Mutations in a minibinder designed against UreF

The target was UreF, a urease accessory protein from Bacillales, and the sequence used may be one domain of it.

Target sequence: MIDHTHLRLFQFCDSQFPTGAFSHSFGLETYIQRNIIHDDHTFIAWLKMFLQEQLTYSDGLAMRLVYDALENDDTQKVLHIDKLMFMQNLPKETRVGAKQMGTRMVKLALELYNSPWIAWYHQQMQDKKAKLNPAICFTMLGHHLGVDIETIIDYYLYQNVSSLTQNAVRAIP

Starting binder, 80 residues: SLREELRRRFRPVFEELGRRNGVSEEAVEGFVAFLTILATAKVEGREPTDRELSAAFDAIDEYLDDERFFDMIADFLYGN

Co-folded model of the target and the binder:
Amino acid sequence: MIDHTHLRLFQFCDSQFPTGAFSHSFGLETYIQRNIIHDDHTFIAWLKMFLQEQLTYSDGLAMRLVYDALENDDTQKVLHIDKLMFMQNLPKETRVGAKQMGTRMVKLALELYNSPWIAWYHQQMQDKKAKLNPAICFTMLGHHLGVDIETIIDYYLYQNVSSLTQNAVRAIP
Amino acid sequence: SLREELRRRFRPVFEELGRRNGVSEEAVEGFVAFLTILATAKVEGREPTDRELSAAFDAIDEYLDDERFFDMIADFLYGN
């Protein structure tokens, strides 16, 4: 008779059970839950940190998540990231600026390329399901052109710096 | 349930902040639902399902054009 107990314990430990996941399985997560519920000060502090985590997306992180969503044809994930990127810009001028830039980029990309993803994204804006974000659109463009995600992110960041420099030159009479 | 307890704890916080910022009761309830769905998954140590994410964003979608909604969120995060 094969001793499955040793094999299962080894697979359990080796499959990795991160300490957090093991804590979840044996009630450390439950202890955290009970502490959150019982102490109003701890609860509010936790909620502030949680909400900040939900609303703090770098362009690079969002672009990686979108690229993975495009690889998996996950339209809903793209729309969720679009809304999170919009929501995290608490100042109105930042939200309006990002939407205007995203809209311009989508329209230009559709004039130059036959990207089904960008056409879909534009339609979602017309249906009021997307706000349009320039980092998301640029990721779709790079993906359509067969560029790897690291290069897409590097070029996006370079392009933003270059655009700021060009605008400063143009403003000088 | 965990979801019911989280909603019960979130609601009075955002009812007060909504009142201070001129946010409708409907928008406050939408944000509480959004937070409840996402926080429940986080406390349970899992990712939200696609259906949960869709429900969370549907709960707030109509208020994303309301500046007072964003004022309430900023007040919670950075206010006194």
């Amino acid at each position: 008779m094969i001793d499955h107990t040793h094999l299962r314990l080894f697979q359990f430990c080796d499959s990795q059970f991160p300490t957090g996941a093991f804590s979840h399985s044996f009630g450390l997560e439950t202890y955290i839950q009970r502490n959150i519920i019982h102490d109003d000060h701890t609860f509010i502090a936790w909620l502030k940190m949680f909400l900040q985590e939900q609303l703090t997306y770098s362009d690079g992180l969002a672009m990686r998540l979108v690229y993975d969503a495009l690889e998996n044809d996950d339209t809903q994930k793209v729309l969720h990231i679009d809304k999170l990127m919009f929501m995290q810009n608490l100042p109105k001028e930042t939200r309006v600026g990002a939407k205007q830039m995203g809209t311009r980029m989508v329209k230009l990309a559709l004039e130059l390329y036959n990207s089904p993803w960008i056409a879909w994204y534009h339609q979602q804006m017309q249906d009021k399901k997307a706000k349009l974000n320039p980092a998301i659109c640029f990721t779709m463009l790079g993906h359509h052109l067969g560029v790897d995600i690291e290069t897409i992110i590097d070029y996006y960041l370079y392009q933003n710096v270059s655009s700021l420099t060009q605008n400063a030159v143009r403003a000088i009479p | 349930s965990l979801r019911e307890e989280l909603r019960r704890r979130f609601r009075p916080v955002f009812e007060e902040l909504g009142r201070r910022n001129g946010v409708s009761e409907e928008a406050v309830e939408g944000f509480v639902a959004f937070l409840t769905i996402l926080a429940t998954a986080k406390v349970e140590g899992r990712e939200p399902t696609d259906r949960e994410l869709s429900a969370a964003f549907d709960a707030i979608d109509e208020y994303l054009d309301d500046e007072r909604f964003f004022d309430m969120i900023a007040d919670f995060l950075y206010g006194n």

The site was largely helical. It combined nonpolar target residues, including F43, W46, L47, F50, L51, M87 and L90, with charged ones such as K83, R95 and K131. All structures and outcomes described here were computed, and none was tested experimentally. Each variant was made from the running best, initially the starting binder, and compared with it.

The first variant combined F76Q and L77F in the binder's fourth helix and scored about level with the start. F76 had rested against target L47, K48 and L51, whereas glutamine reached only L51. The new F77 kept target L51 and Q52, gave up K48 and added L90. A gain at one position may have offset a loss at the other, but neither mutation was carried forward.

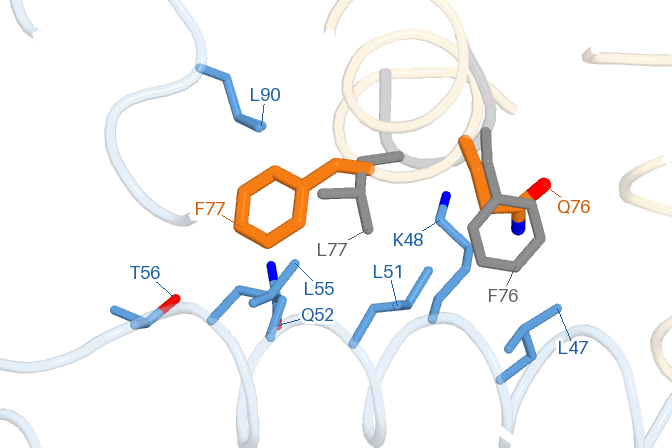
F76Q and L77F near target L47, K48, L51, Q52 and L90, with old side chains in gray, new ones in orange and target residues in blue. Only one of the repeated predictions is pictured each time, with dashes for its possible hydrogen bonds; the text goes by what most predictions agree on, which may be fewer bonds.

V43F, in the second helix, together with F70W, in the fourth, was expected to hurt greatly. Binder V43 had touched target Q33 and W46, and F70 had lain against target F86, M87 and R95. The variant could not be placed reliably on the target. Both side chains grew, so crowding was plausible, though it could not be assigned to either.

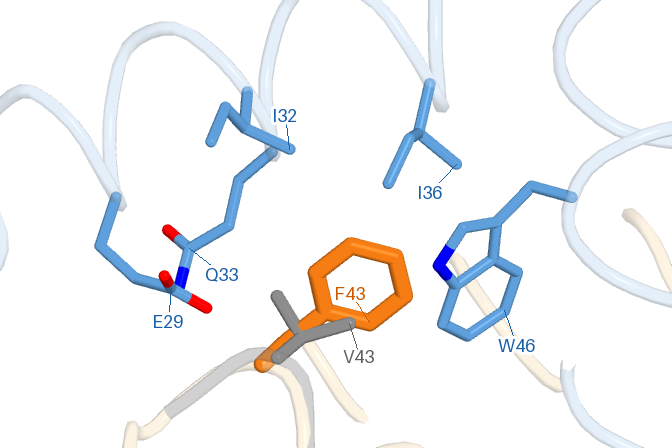
V43F, overlaid on the earlier design's pose, with target E29, I32, Q33, I36 and W46.

Pairing R9H in the first helix with I73W in the fourth gave a variant inferior by the score. Binder R9 had formed a salt bridge with target D40 and a hydrogen bond to the I37 backbone, and had touched I37 and F43. Histidine retained only F43. W73 extended its reach from target L90 to L55 and M87, but the added nonpolar contact did not make the pair favorable.

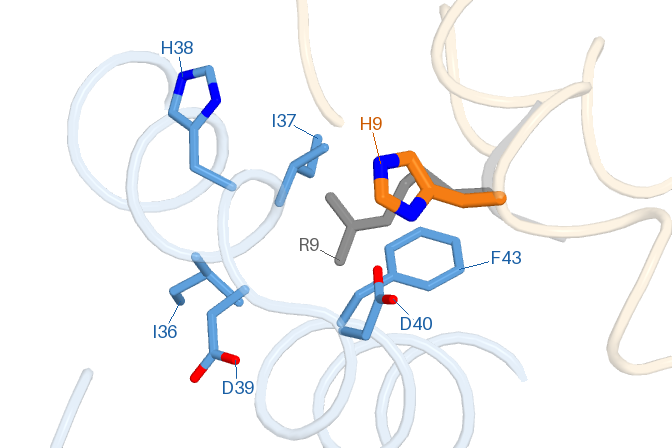
R9H beside target I36, I37, D40 and F43.

With F10Y, in the first helix, the binder was predicted to bind more weakly. Tyrosine met the same target residues, F43 and L47, but binder F14 lost L47 and R9 lost its backbone hydrogen bond. The added hydroxyl found no hydrogen-bonding partner on the target and may have disturbed the fit in this nonpolar patch.

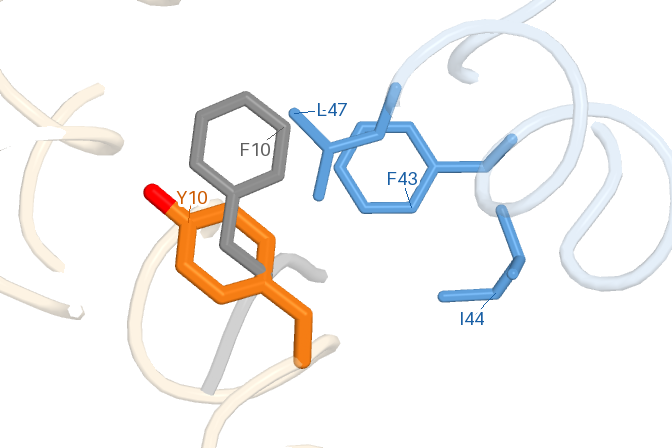
F10Y with target F43, I44 and L47.

F31M, in the second helix, made little difference to the score. Methionine, also nonpolar, took over the contact with target L51, suggesting that a ring was not essential there. Binder R9 and F14 lost the same contacts as in the preceding variant, so those losses alone probably did not explain that result. The starting binder remained the running best.

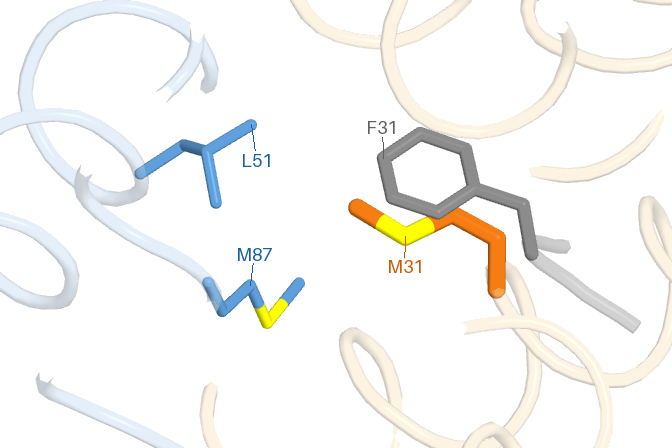
F31M with target L51 and M87.

The third-helix mutation D61L was predicted to weaken binding severely. Aspartate had made a salt bridge with target K83, and with leucine no dependable arrangement of the complex emerged. Leucine cannot pair with the lysine's charge, so the salt bridge appeared to be an important anchor.

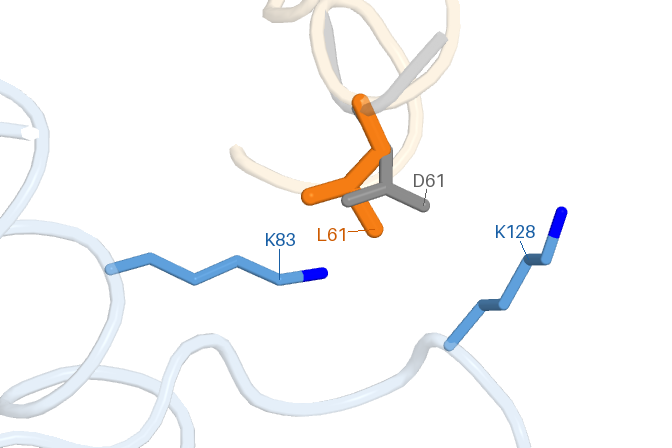
D61L, superimposed on the earlier design's pose, near target K83 and K128.

The V43E variant was predicted to bind more tightly and became the running best. In place of valine's contacts with target Q33 and W46, glutamate lay along T30, Y31 and I32 and hydrogen-bonded to the backbone of the last two. A carboxylate can accept hydrogen bonds from exposed backbone NH groups, which valine's side chain cannot do. This probably outweighed the loss of binder A39's contact with target W46 and of R9's bond to target I37.

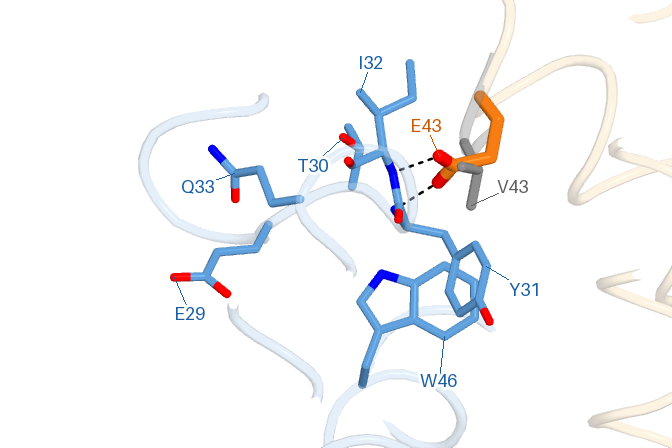
V43E with target T30, Y31, I32, Q33 and W46.

L64K, in the third helix, combined with F76D was far inferior by the score. Binder L64 had touched target M87, and F76 now covered target I44, L47, K48 and L51. The variant had no trustworthy modelled position. Each mutation put a charge against a mostly nonpolar surface, where shedding water is costly, and either could have been responsible.

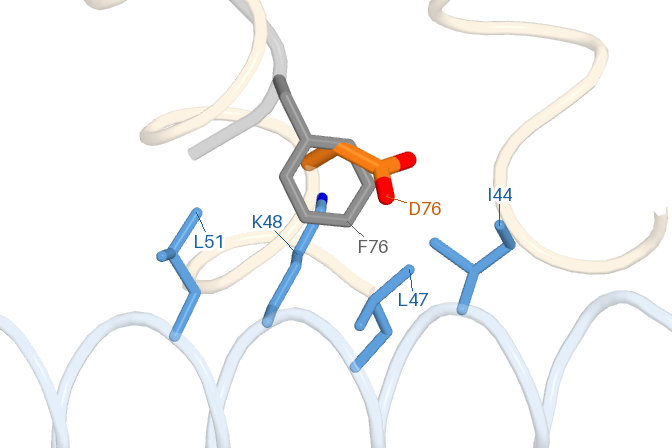
F76D, laid onto the earlier design's pose, with target I44, L47, K48 and L51.

Introducing E43A with D65Y, in the loop after the third helix, was expected to hurt substantially. Alanine lost glutamate's hydrogen bonds to the target backbone and only grazed target E29. At binder position 65, a salt bridge with target K131 became a hydrogen bond. Both mutations removed a carboxylate that had a partner, and their effects could not be separated.

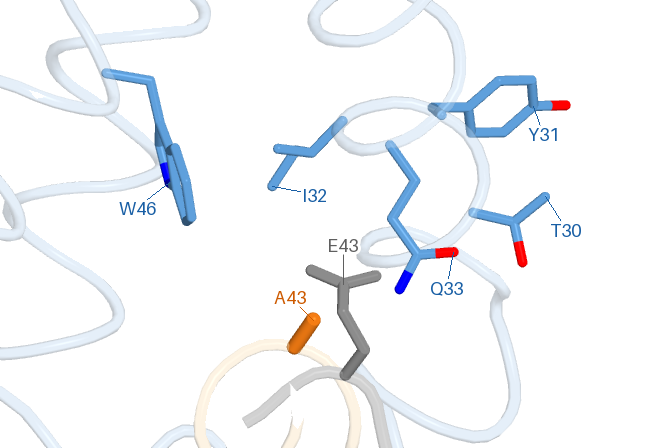
E43A with target T30, Y31, I32, Q33 and W46.

For F34K, in the second helix, the predicted binding was much weaker. The phenylalanine had sat against target M87, and the lysine variant yielded no convincing complex. Burying a positive charge beside methionine was probably unfavorable, and losing the ring may also have loosened the binder's own packing.

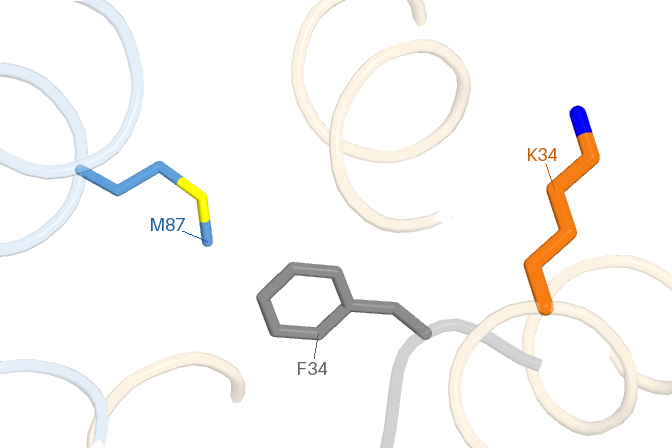
F34K, overlaid on the earlier design's pose, beside target M87.

R9M together with F57I, in the third helix, was superior by the score, and both were carried forward. Binder R9, which by then hydrogen-bonded to target Y31 and touched F43, gave way to a methionine against L28 and F43. I57 kept phenylalanine's contacts with target H80, K83 and L84 but not M87, while binder F34 gained L84. Binder E43 shifted to target G27, L28 and E29, bonding to the backbone of the latter two, and K42 gained a bond to the target S25 backbone. The benefit may have come from this resettling of the interface, but neither mutation could be credited alone.

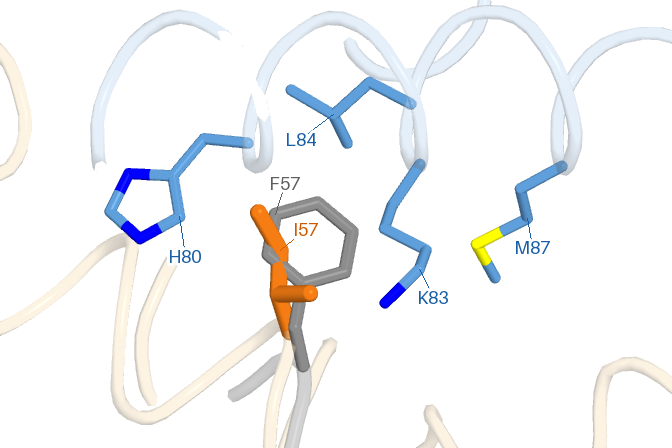
F57I with target H80, K83, L84 and M87.

A variant carrying E43D and L64A was predicted to bind more weakly. Aspartate preserved glutamate's contacts, including the bonds to the target L28 and E29 backbone. Alanine kept target M87 but lost K83 and F86, and binder F31 and F34 also came away from M87. The contacts pointed toward thinner packing around position 64, although a cost from the shorter acid could not be excluded.

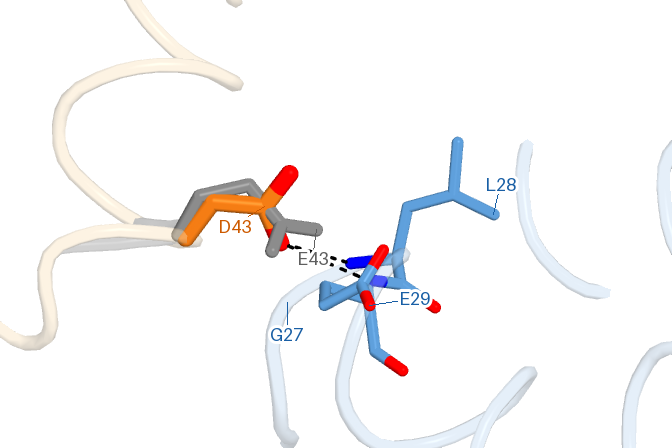
E43D with target G27, L28 and E29.

F10I was expected to hurt. In the running best, the ring spanned target F43, W46 and L47, while isoleucine touched only L47, a contact that binder F14 lost. Taken with the tyrosine result, this suggested that the patch suited a broad ring without a polar group.

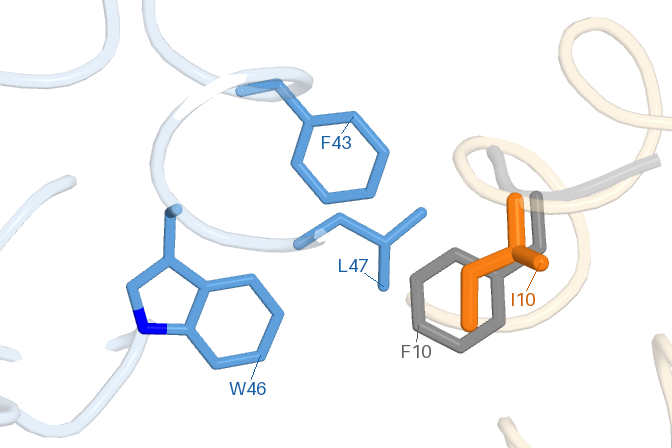
F10I with target F43, W46 and L47.

When E43L was combined with S54T in the third helix, the variant was inferior by the score. Leucine left target G27, L28 and E29 for W46, giving up the backbone hydrogen bonds. Binder M9 also lost target L28, and K42 lost its bonds to target S25. Threonine hydrogen-bonded to target Q76 and H80, which serine had scarcely reached.

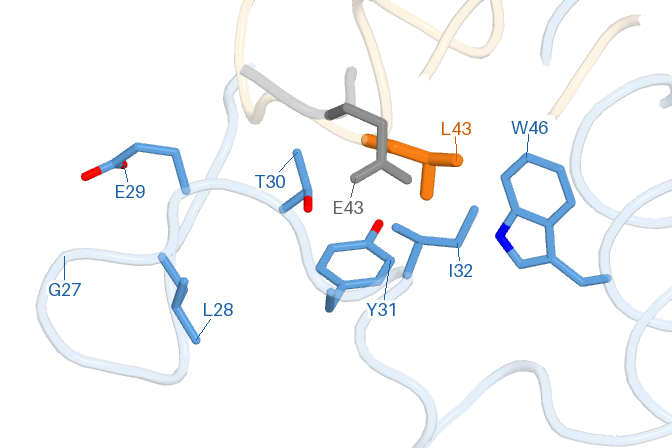
E43L, in the variant with S54T, near target G27, L28, E29 and W46.

E43L alone was predicted to bind far more weakly than the running best. Leucine again lay against target W46, with the same losses at binder M9 and K42. This supported the inference that the carboxylate helped hold the target segment from S25 to E29 against the binder. The milder loss in the preceding variant suggested that S54T had partly compensated, although it was never tried alone.

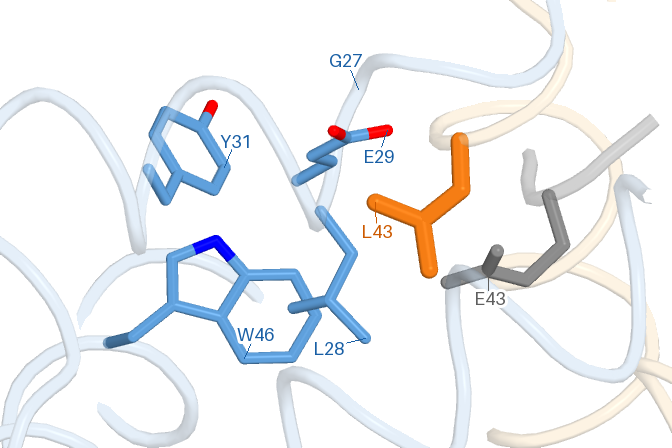
E43L with target G27, L28, E29, Y31 and W46.

The F76L mutation was expected to hurt. Leucine stayed on target L47 and K48 but no longer reached I44 or L51. Although still nonpolar, it was apparently too small to cover this stretch of target helix.

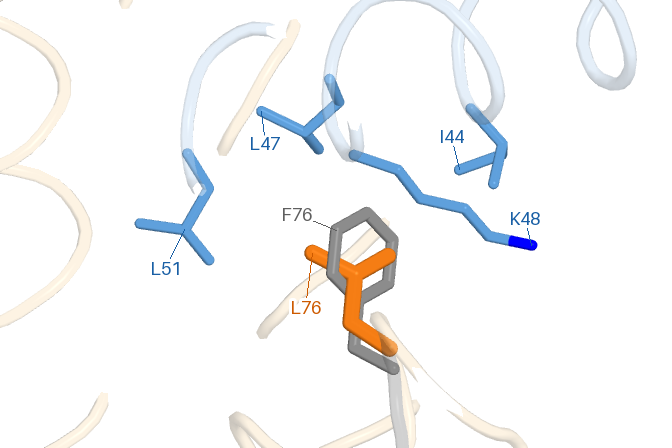
F76L with target I44, L47, K48 and L51.

F76Y was inferior by the score, and by a wide margin. Tyrosine kept all of phenylalanine's contacts and added hydrogen bonds to the backbone of target I44 and K48. Elsewhere, binder V13 moved from target I44 to L47, and L38 lost target F50. These contacts did not readily explain so large a drop, though bonds to a helical backbone that is already internally paired may add little.

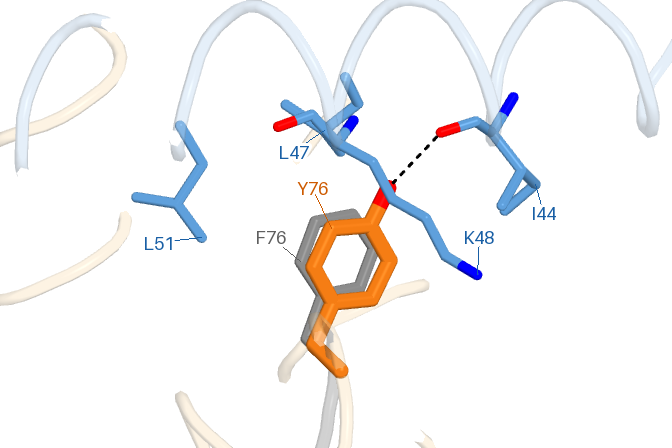
F76Y with target I44, L47, K48 and L51.

The best design overall carried R9M, V43E and F57I. It was predicted to bind much more tightly than the starting binder, and its interface was modelled with confidence.

Final sequence: SLREELRRMFRPVFEELGRRNGVSEEAVEGFVAFLTILATAKEEGREPTDRELSAAIDAIDEYLDDERFFDMIADFLYGN

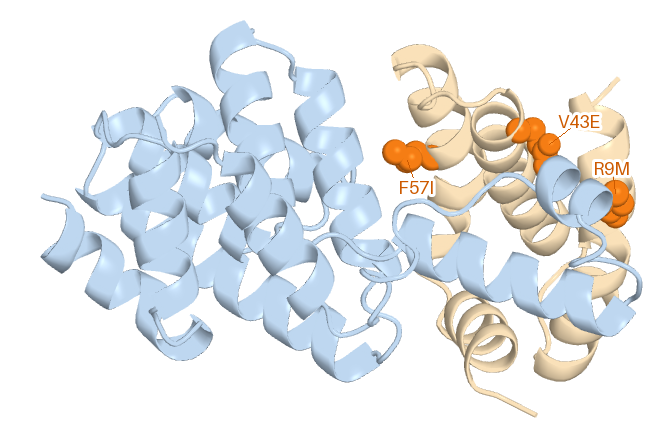
The final complex, with the target in pale blue, the binder in pale orange and side chains that differ from the start as orange spheres.

For this target, the predictions favored a broad nonpolar interface with acidic anchors. Phenylalanine was preferred at binder position 10, against target F43, W46 and L47, and at position 76, against target I44, L47, K48 and L51. Around target M87 and its neighbors, the favored design kept F34, L64 and F70, though only F34 was changed alone. Methionine at position 9 and isoleucine at 57 were favored as a pair, and position 31 accepted phenylalanine or methionine in the starting binder. The clearest polar preferences were binder E43, bonding to the target backbone at L28 and E29, and binder D61, paired with target K83.

The predictions argued against replacing either acid with a nonpolar residue, placing a charge at position 34, or exchanging the phenylalanines at 10 and 76 for tyrosine or a smaller aliphatic side chain. Glutamine at 76 was tolerated alongside L77F, but without a gain. Added hydrogen bonds were not enough on their own, and the favored design used them where they complemented the nonpolar packing.